The target is the phosphocarrier protein HPr from Leptotrichiaceae, a small protein of the bacterial sugar phosphotransferase system. The site is a mostly helical face where exposed hydrophobic side chains lie among several lysines, and the binder is a 126-residue nanobody.

Target sequence: MSKTVTIINETGIHTRPGSVIVKKAKEFKEDGTQIMLSYNGKEAKADSLVKILSLGIKKDAEVIVSAEGPSAEKAIEEMAELLSTLVD

Starting nanobody: QVQLVESGGGLVQPGGSLRLSCAASGFPIDGPDVNEVGWFRQAPGQGLEAVAAIDLDDGDTYYADSVKGRFTISRDNSKNTLYLQMNSLRAEDTAVYYCAAFMADYSQGGELREYWGQGTLVTVSS

In silico complex, binder last:
């Protein structure tokens, strides 16, 4: 299961917005739920700041959110909402 | 106070090797608040590129495609030091290399704080 979101942040995903993403991902990791972000054919664990930065996500990027684990549906919903509203 | 100090940079010929070190002080590199540690680089006139990193939760590693198979990230927790072994160096590896740590700050709700070293220059040239 997955959901696609568009990034509205003018500077894309750099360390500050990246850290917000990691914090959300780690909340779900507590029960074993892993969140993945995909962009331009590359995939990154949402709990790794360095991997998120390596995706090179910019303004207007379409990012695919997927998850596995006990709370996967909730994780996808919450991460997608976060990403769609994220600003510096 | 948190401090990261890089060393090991220098001039090397194409095909050569260098080992970068990053001595951490003020925090344990394997501490529970450390989310990731890694190496970034910036070539003249270019943006910052992530080179390699270790995710401290599961030990997973990241390498940029341009360095896979040539660079190895490692750490020695007893020396509180992060390493980057760079083999088969190419001219395009020329850059200032930065060590970074990304640590959870639970007094700020678990927000990640970023800490950077001063950088060490690697020049790959004939």
């Amino acid at each position: 299961m997955s959901k696609t979101v568009t990034i509205i942040n003018e500077t894309g995903i750099h360390t500050r917005p990246g850290s917000v993403i990691v914090k959300k991902a780690k909340e779900f990791k507590e029960d074993g739920t892993q969140i993945m972000l995909s962009y331009n054919g590359k995939e990154a664990k949402a709990d790794s700041l360095v991997k998120i930065l390596s995706l090179g996500i910019k303004k207007d990027a379409e990012v695919i959110v997927s998850a596995e684990g006990p709370s996967a549906e909730k994780a996808i919903e919450e991460m997608a909402e976060l990403l769609s509203t994220l600003v510096d | 106070q948190v401090q990261l100090v890089e060393s090991g940079g220098g001039l090397v010929q194409p095909g050569g090797s260098l080992r970068l070190s990053c001595a951490a002080s003020g925090f344990p590199i394997d501490g529970p608040d450390v989310n990731e540690v890694g190496w970034f680089r910036q070539a003249p006139g270019q943006g910052l590129e992530a080179v390699a990193a270790i995710d401290l939760d599961d030990g997973d590693t990241y390498y940029a495609d341009s360095v896979k198979g040539r660079f190895t990230i490692s750490r020695d927790n007893s020396k509180n030091t992060l390493y980057l072994q760079m083999n088969s160096l190419r001219a395009e590896d020329t850059a200032v290399y930065y060590c970074a740590a990304f640590m959870a700050d639970y007094s700020q709700g678990g927000e990640l704080r970023e800490y950077w070293g001063q950088g060490t220059l690697v020049t790959v040239s004939s």

Residues are numbered sequentially along each chain, without an antibody scheme. All structures and binding effects described here are computed predictions, not experimental results.

The first candidate carries D57G and Y62F in CDR2. Asp57 forms a salt bridge with target Lys26, and Tyr62 rests against target Val50, Lys51 and Ser54. The pair is predicted to be neutral, so the start remains the working design, on which the next mutations are made. Gly57 makes no lasting contact, while Phe62 keeps the same neighbors, suggesting that neither the bridge nor the hydroxyl is essential.

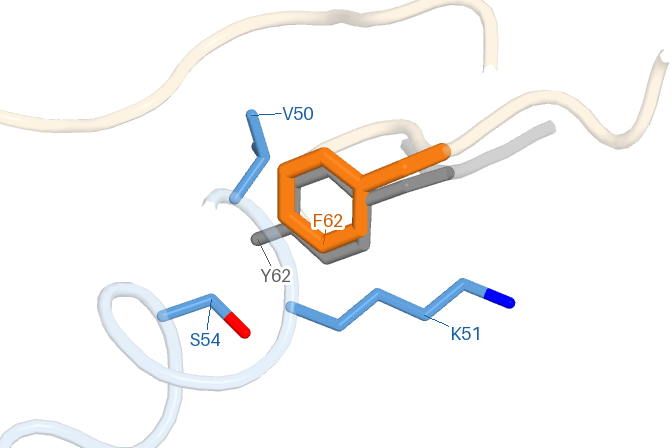
Y62F beside target Val50, Lys51 and Ser54, with the old side chain gray, the new one orange and target residues blue. Dashes in these pictures mark polar contacts in a single prediction; the discussion ignores those that don't recur across predictions.

In CDR3, E111L replaces a glutamate that only grazes target Ser19. The mutation is predicted to boost binding and enters the working design. Leu111 lies against target Ser19 and Val20, and neighboring binder Leu112 gains a backbone hydrogen bond to Ser19. Leucine probably suits this helix surface better than a carboxylate, which is costly to strip of water.

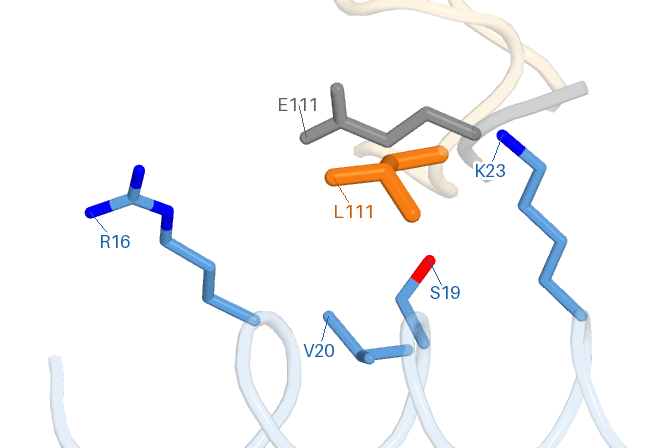
E111L with target Arg16, Ser19, Val20 and Lys23.

D57W puts tryptophan in place of an aspartate that now pairs with target Lys26 and Lys29. This candidate is inferior by the score. Trp57 hardly reaches Lys26, and binder Asp55 loses a salt bridge to target Lys45. Since glycine is tolerated in the earlier pair, bulk may matter more here than the missing charge.

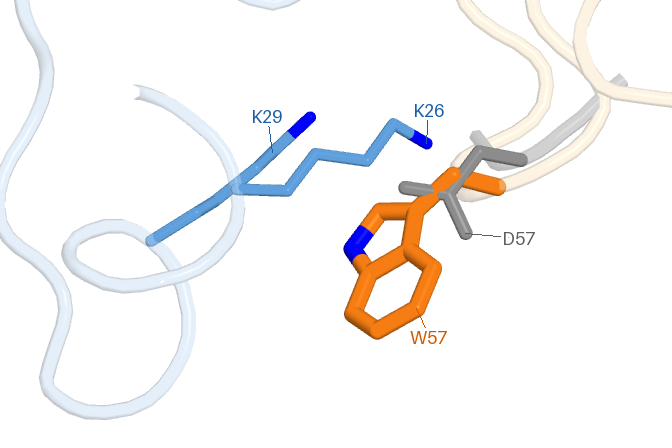
D57W with target Lys26 and Lys29.

D55P and E114Y change Asp55, the partner of target Lys45, and CDR3's Glu114, which touches and hydrogen-bonds to target Thr15. Together they are predicted to be strongly deleterious. The complex cannot be modeled reliably, so new contacts are unknown. Proline might distort CDR2 or tyrosine might crowd Thr15, but their effects cannot be separated.

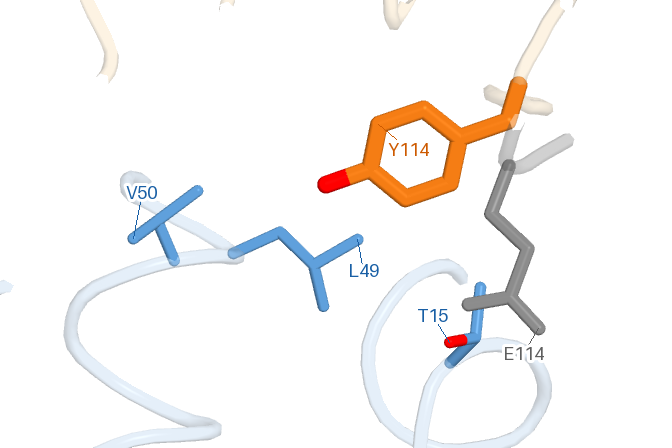
E114Y with target Thr15, Leu49 and Val50.

The next candidate combines N35W with D60H. Asn35 in CDR1 hydrogen-bonds to target Lys26, and Asp60 in CDR2 bridges target Lys45 and Lys51. Binding is predicted to diminish sharply, and no dependable pose emerges. Removing an acid from between lysines and forcing in a large ring are both plausible causes.

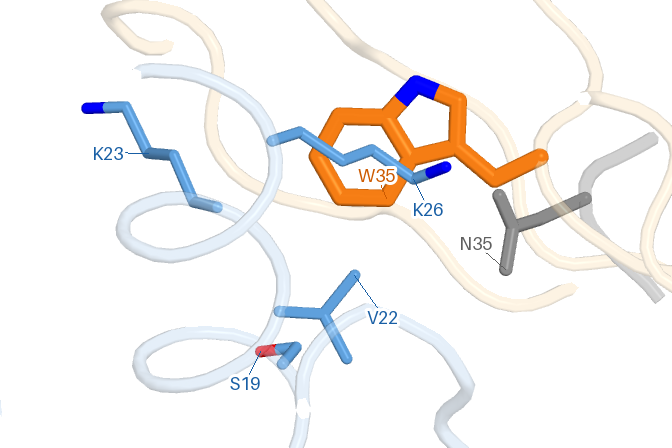
N35W with target Ser19, Val22, Lys23 and Lys26.

E36L comes with L112G. Glu36 in CDR1 hydrogen-bonds to target Ser48 and the backbone of Leu49 and Val50, while Leu112 lies against target Ser19 and Leu49. By the score the result is far inferior, and its placement is uncertain. Glutamate probably caps the exposed backbone amides at the start of a target helix, which leucine cannot do, and glycine gives up a packing side chain.

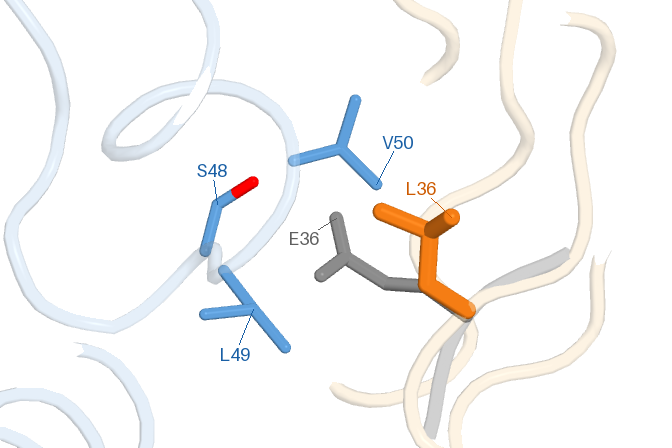
E36L laid onto the earlier design's pose, with target Ser48, Leu49 and Val50.

E36I and D55N replace that same glutamate and the aspartate facing target Lys45. The combination is predicted to be highly deleterious, again without a trustworthy pose. Isoleucine cannot accept hydrogen bonds with its side chain either, which fits the capping idea, although the change at 55 may contribute.

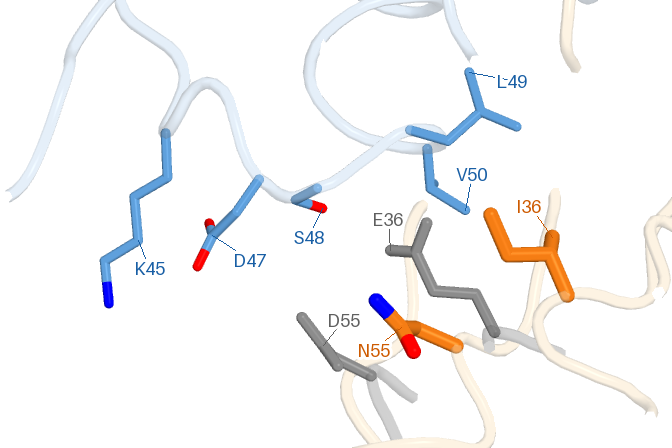
E36I and D55N with target Lys45, Asp47, Ser48, Leu49 and Val50.

Y62Q exchanges the ring lying on target Lys51 and Ser54 for a flexible amide. It is predicted to diminish binding. Gln62 keeps only Lys51, and salt bridges disappear between binder Asp55 and target Lys45 and between binder Asp60 and target Lys51. Given that phenylalanine is tolerated, the ring probably supplies a packing surface and steadies CDR2.

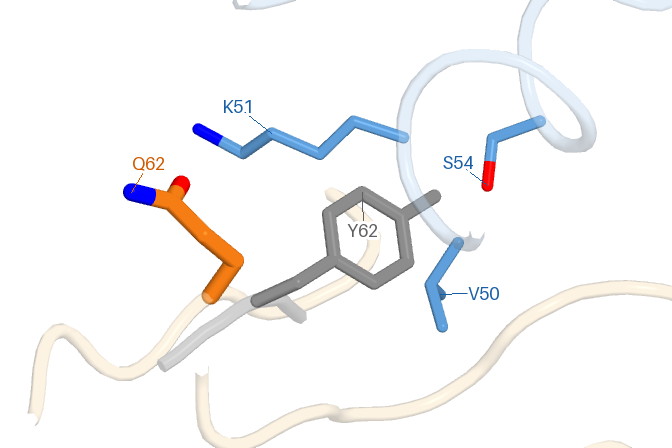
Y62Q with target Val50, Lys51 and Ser54.

N35Y alters the asparagine that hydrogen-bonds to target Lys26. The score ranks it inferior to the working design. Tyr35 leans on Lys26 without that bond, binder Asp60 loses target Lys45, and both the Leu111 packing and the Leu112 hydrogen bond at target Ser19 vanish. A large ring here seems to shift the whole binder.

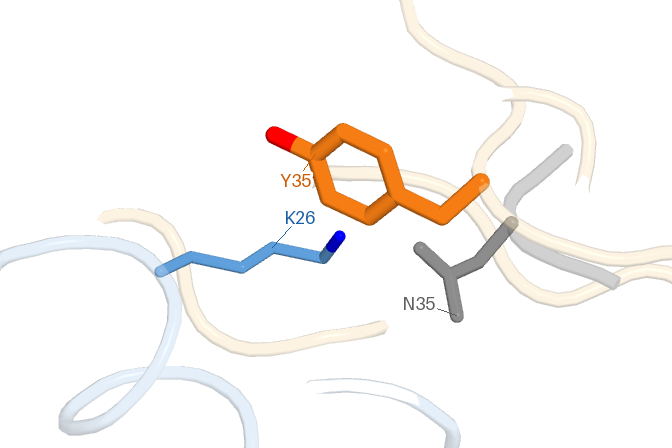
N35Y with target Lys26.

D55K and E114P revisit the acids that contact target Lys45 and Thr15, respectively. This pair is predicted to be beneficial, and both mutations join the working design. Lys55 lies against target Asp47 and Ser48 and forms a salt bridge with Asp47, while Pro114 still touches Thr15 without a hydrogen bond. There are apparent costs: Lys55 nears target Lys29, and binder Asp57 loses target Lys26 and approaches Asp47. New packing at 55, a stiffer CDR3, or both may outweigh them.

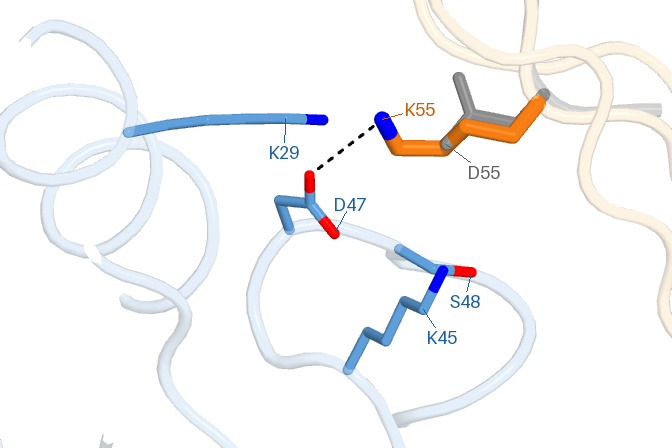
D55K with target Lys29, Lys45, Asp47 and Ser48.

F102W and L112I reshape two hydrophobic CDR3 residues. Phe102 covers target Leu49 and Val50, and Leu112 now meets target Val22 and Leu49. The candidate is far inferior by the score. Trp102 trades Val50 for target Thr15, which binder Pro114 no longer touches, and Ile112 loses Leu49. The patch apparently demands a particular shape as well as hydrophobicity.

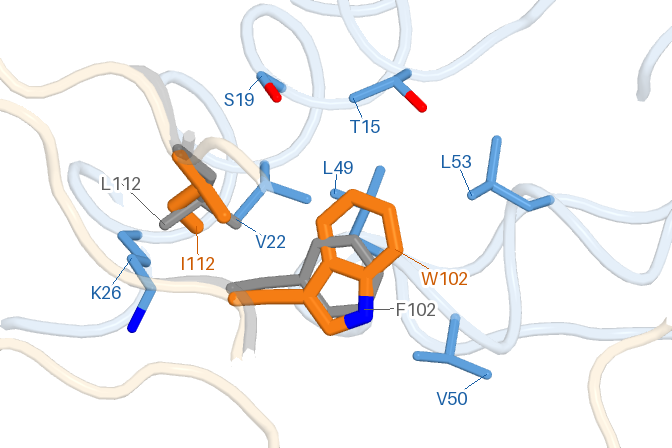
L112I and F102W with target Thr15, Ser19, Val22, Lys26, Leu49, Val50 and Leu53.

K55H changes the lysine paired with target Asp47, and G109T changes a CDR3 glycine whose backbone hydrogen-bonds to target Lys23. Predicted binding is essentially unchanged, so the working design stays. His55 still lies on target Asp47 and Ser48, now bonding to the Asp47 backbone, and Thr109 retains the bond to Lys23. The salt bridge at 55 thus looks replaceable.

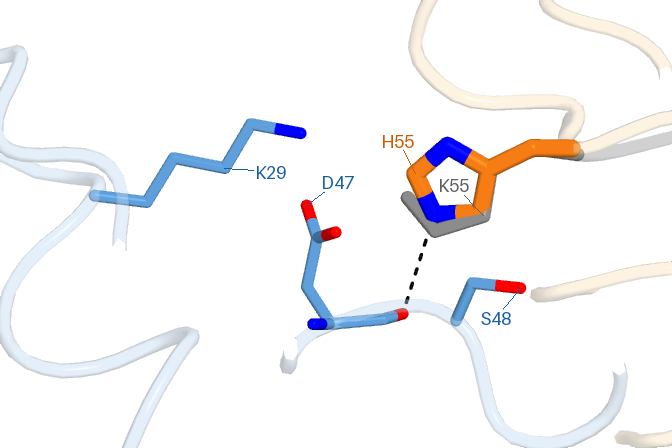
K55H with target Lys29, Asp47 and Ser48.

F102L and L111V shrink the side chains that cover, respectively, target Leu49 and Val50 and target Ser19, Val20 and Lys23. They are predicted to diminish binding greatly. Leu102 no longer reaches Val50, and Val111 falls short of Val20. Each leaves a target valine less covered, which likely explains the joint loss.

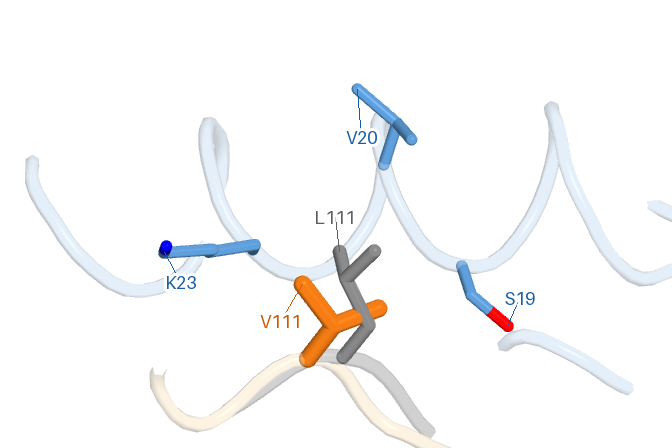
L111V with target Ser19, Val20 and Lys23.

E36D shortens the acid that holds target Ser48, Leu49 and Val50, while G109R replaces the glycine bonded to target Lys23. The predicted effect is deleterious. Asp36 keeps its bonds to Ser48 and the Leu49 backbone but misses the Val50 backbone, and Arg109 only brushes Lys23. Binder Tyr62 also loses Val50, and binder Lys55 nears target Lys45. Either lost hydrogen bond could be responsible.

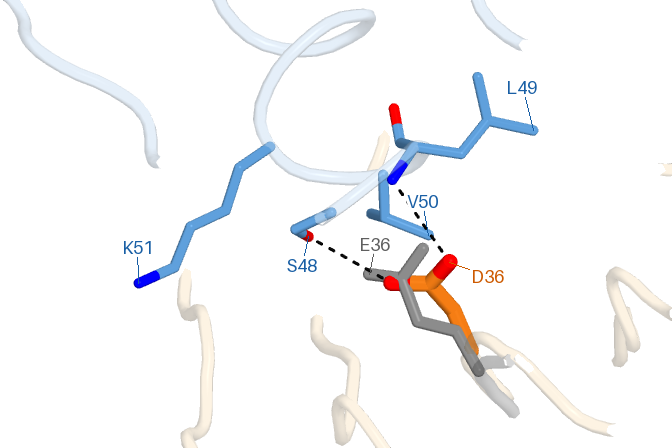
E36D with target Ser48, Leu49, Val50 and Lys51.

T61Q alters a CDR2 threonine that scarcely contacts target Lys51, and F102V alters the ring over target Leu49 and Val50. By the score, this candidate is inferior. Gln61 stays peripheral, whereas Val102 loses Val50, binder Gly109 loses its bond to target Lys23, and binder Leu112 leaves Leu49. The smaller residue at 102 is the likelier cause, though it is not tested alone.

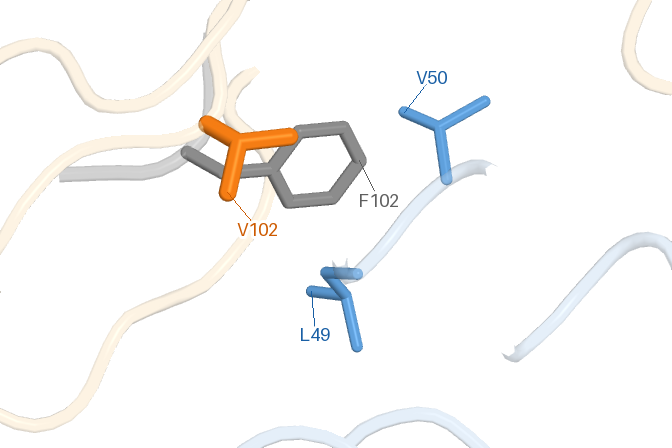
F102V with target Leu49 and Val50.

V37I in CDR1 and L56V in CDR2 change residues with no persistent target contact. The candidate is superior by the score and becomes the working design. Neither new side chain engages the target, so contacts do not explain the gain. The pair might help position the neighboring binder residues Glu36 and Lys55.

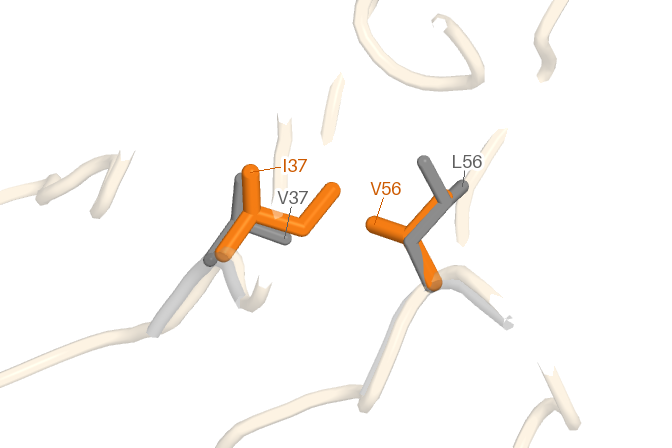
V37I and L56V, with no target residue close enough to be drawn.

K55R and Y62R install arginines where lysine meets target Asp47 and Ser48 and tyrosine meets target Val50, Lys51 and Ser54. Binding is predicted to diminish steeply, with no reliable model of the complex. Losing the ring at 62 may hurt as it does with glutamine, and extra positive charge near Lys51 could compound that.

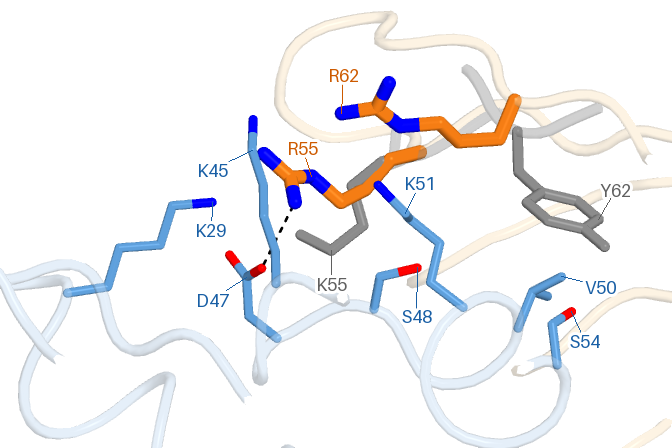
K55R and Y62R with target Lys29, Lys45, Asp47, Ser48, Val50, Lys51 and Ser54.

K55F and D57E modify the partners of target Asp47 and Lys29, respectively. The prediction is neutral, and neither is carried forward. Phe55 lies on target Asp47 and Ser48, Glu57 keeps the bridge to Lys29, and binder Asp58 switches from Lys29 to target Lys45. As with histidine, packing at 55 seems to suffice without a positive charge.

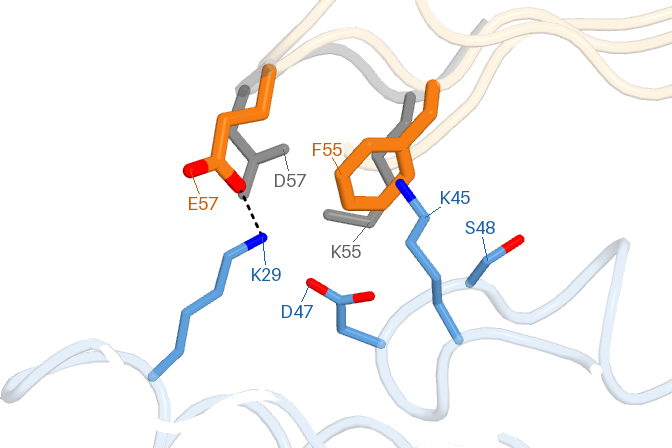
K55F and D57E with target Lys29, Lys45, Asp47 and Ser48.

E36D and K55D put aspartates in place of the glutamate at target Ser48, Leu49 and Val50 and the lysine at target Asp47. The pair is predicted to be deleterious. Asp36 again misses the Val50 backbone. Asp55 bridges to target Lys45, but gives up its packing and sits near the like-charged Asp47. Short reach at 36 and repulsion at 55 may both contribute.

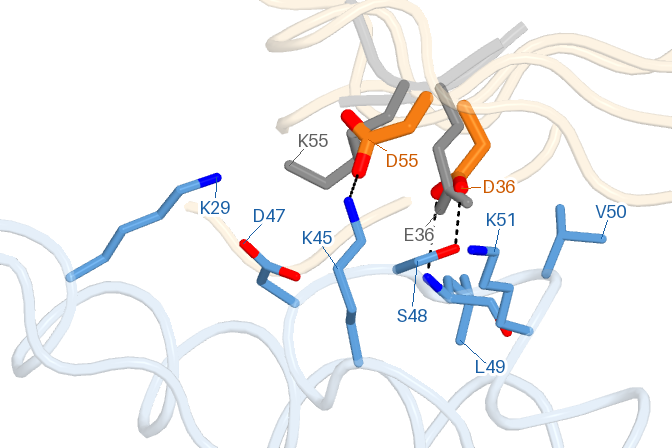
E36D and K55D with target Lys29, Lys45, Asp47, Ser48, Leu49, Val50 and Lys51.

The best design overall carries V37I, D55K, L56V, E111L and E114P. It is far superior to the start by the score, and its interface is predicted with confidence.

Final nanobody: QVQLVESGGGLVQPGGSLRLSCAASGFPIDGPDVNEIGWFRQAPGQGLEAVAAIKVDDGDTYYADSVKGRFTISRDNSKNTLYLQMNSLRAEDTAVYYCAAFMADYSQGGLLRPYWGQGTLVTVSS

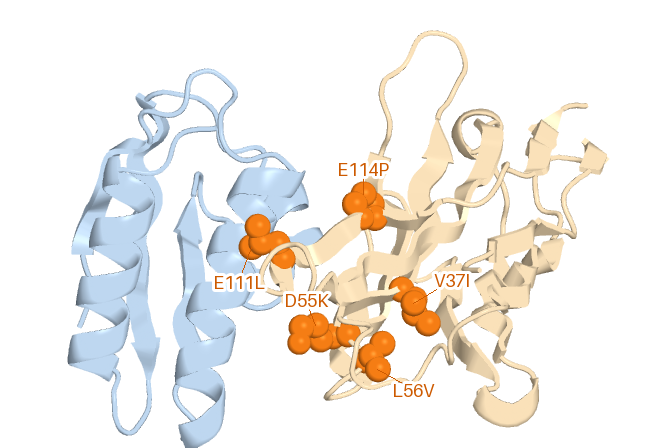
The whole final complex, with the target pale blue, the binder pale orange and the side chains that differ from the start as orange spheres.

Against this target, the predictions favor closely fitted hydrophobic side chains in CDR3: Phe102 over target Leu49 and Val50, Leu112 against target Val22 and Leu49, and Leu111 along target Ser19, Val20 and Lys23. Leu111 is the only gain traced to a single mutation. In CDR1 they favor Glu36, long enough to reach the backbone of both target Leu49 and Val50, and a small polar residue at 35. In CDR2 they favor an aromatic ring at 62 and a residue at 55 that packs against target Asp47 and Ser48, whether lysine, histidine or phenylalanine, with Asp60 kept between target Lys45 and Lys51. The binder's Pro114, Ile37 and Val56 are supported only as members of pairs.

The predictions argue against bulky rings at binder positions 35 and 57 and against removing the ring at 62. On the evidence of paired mutations, they also disfavor a shorter or nonpolar residue at 36 and any resizing of the hydrophobic side chains at 102, 111 and 112.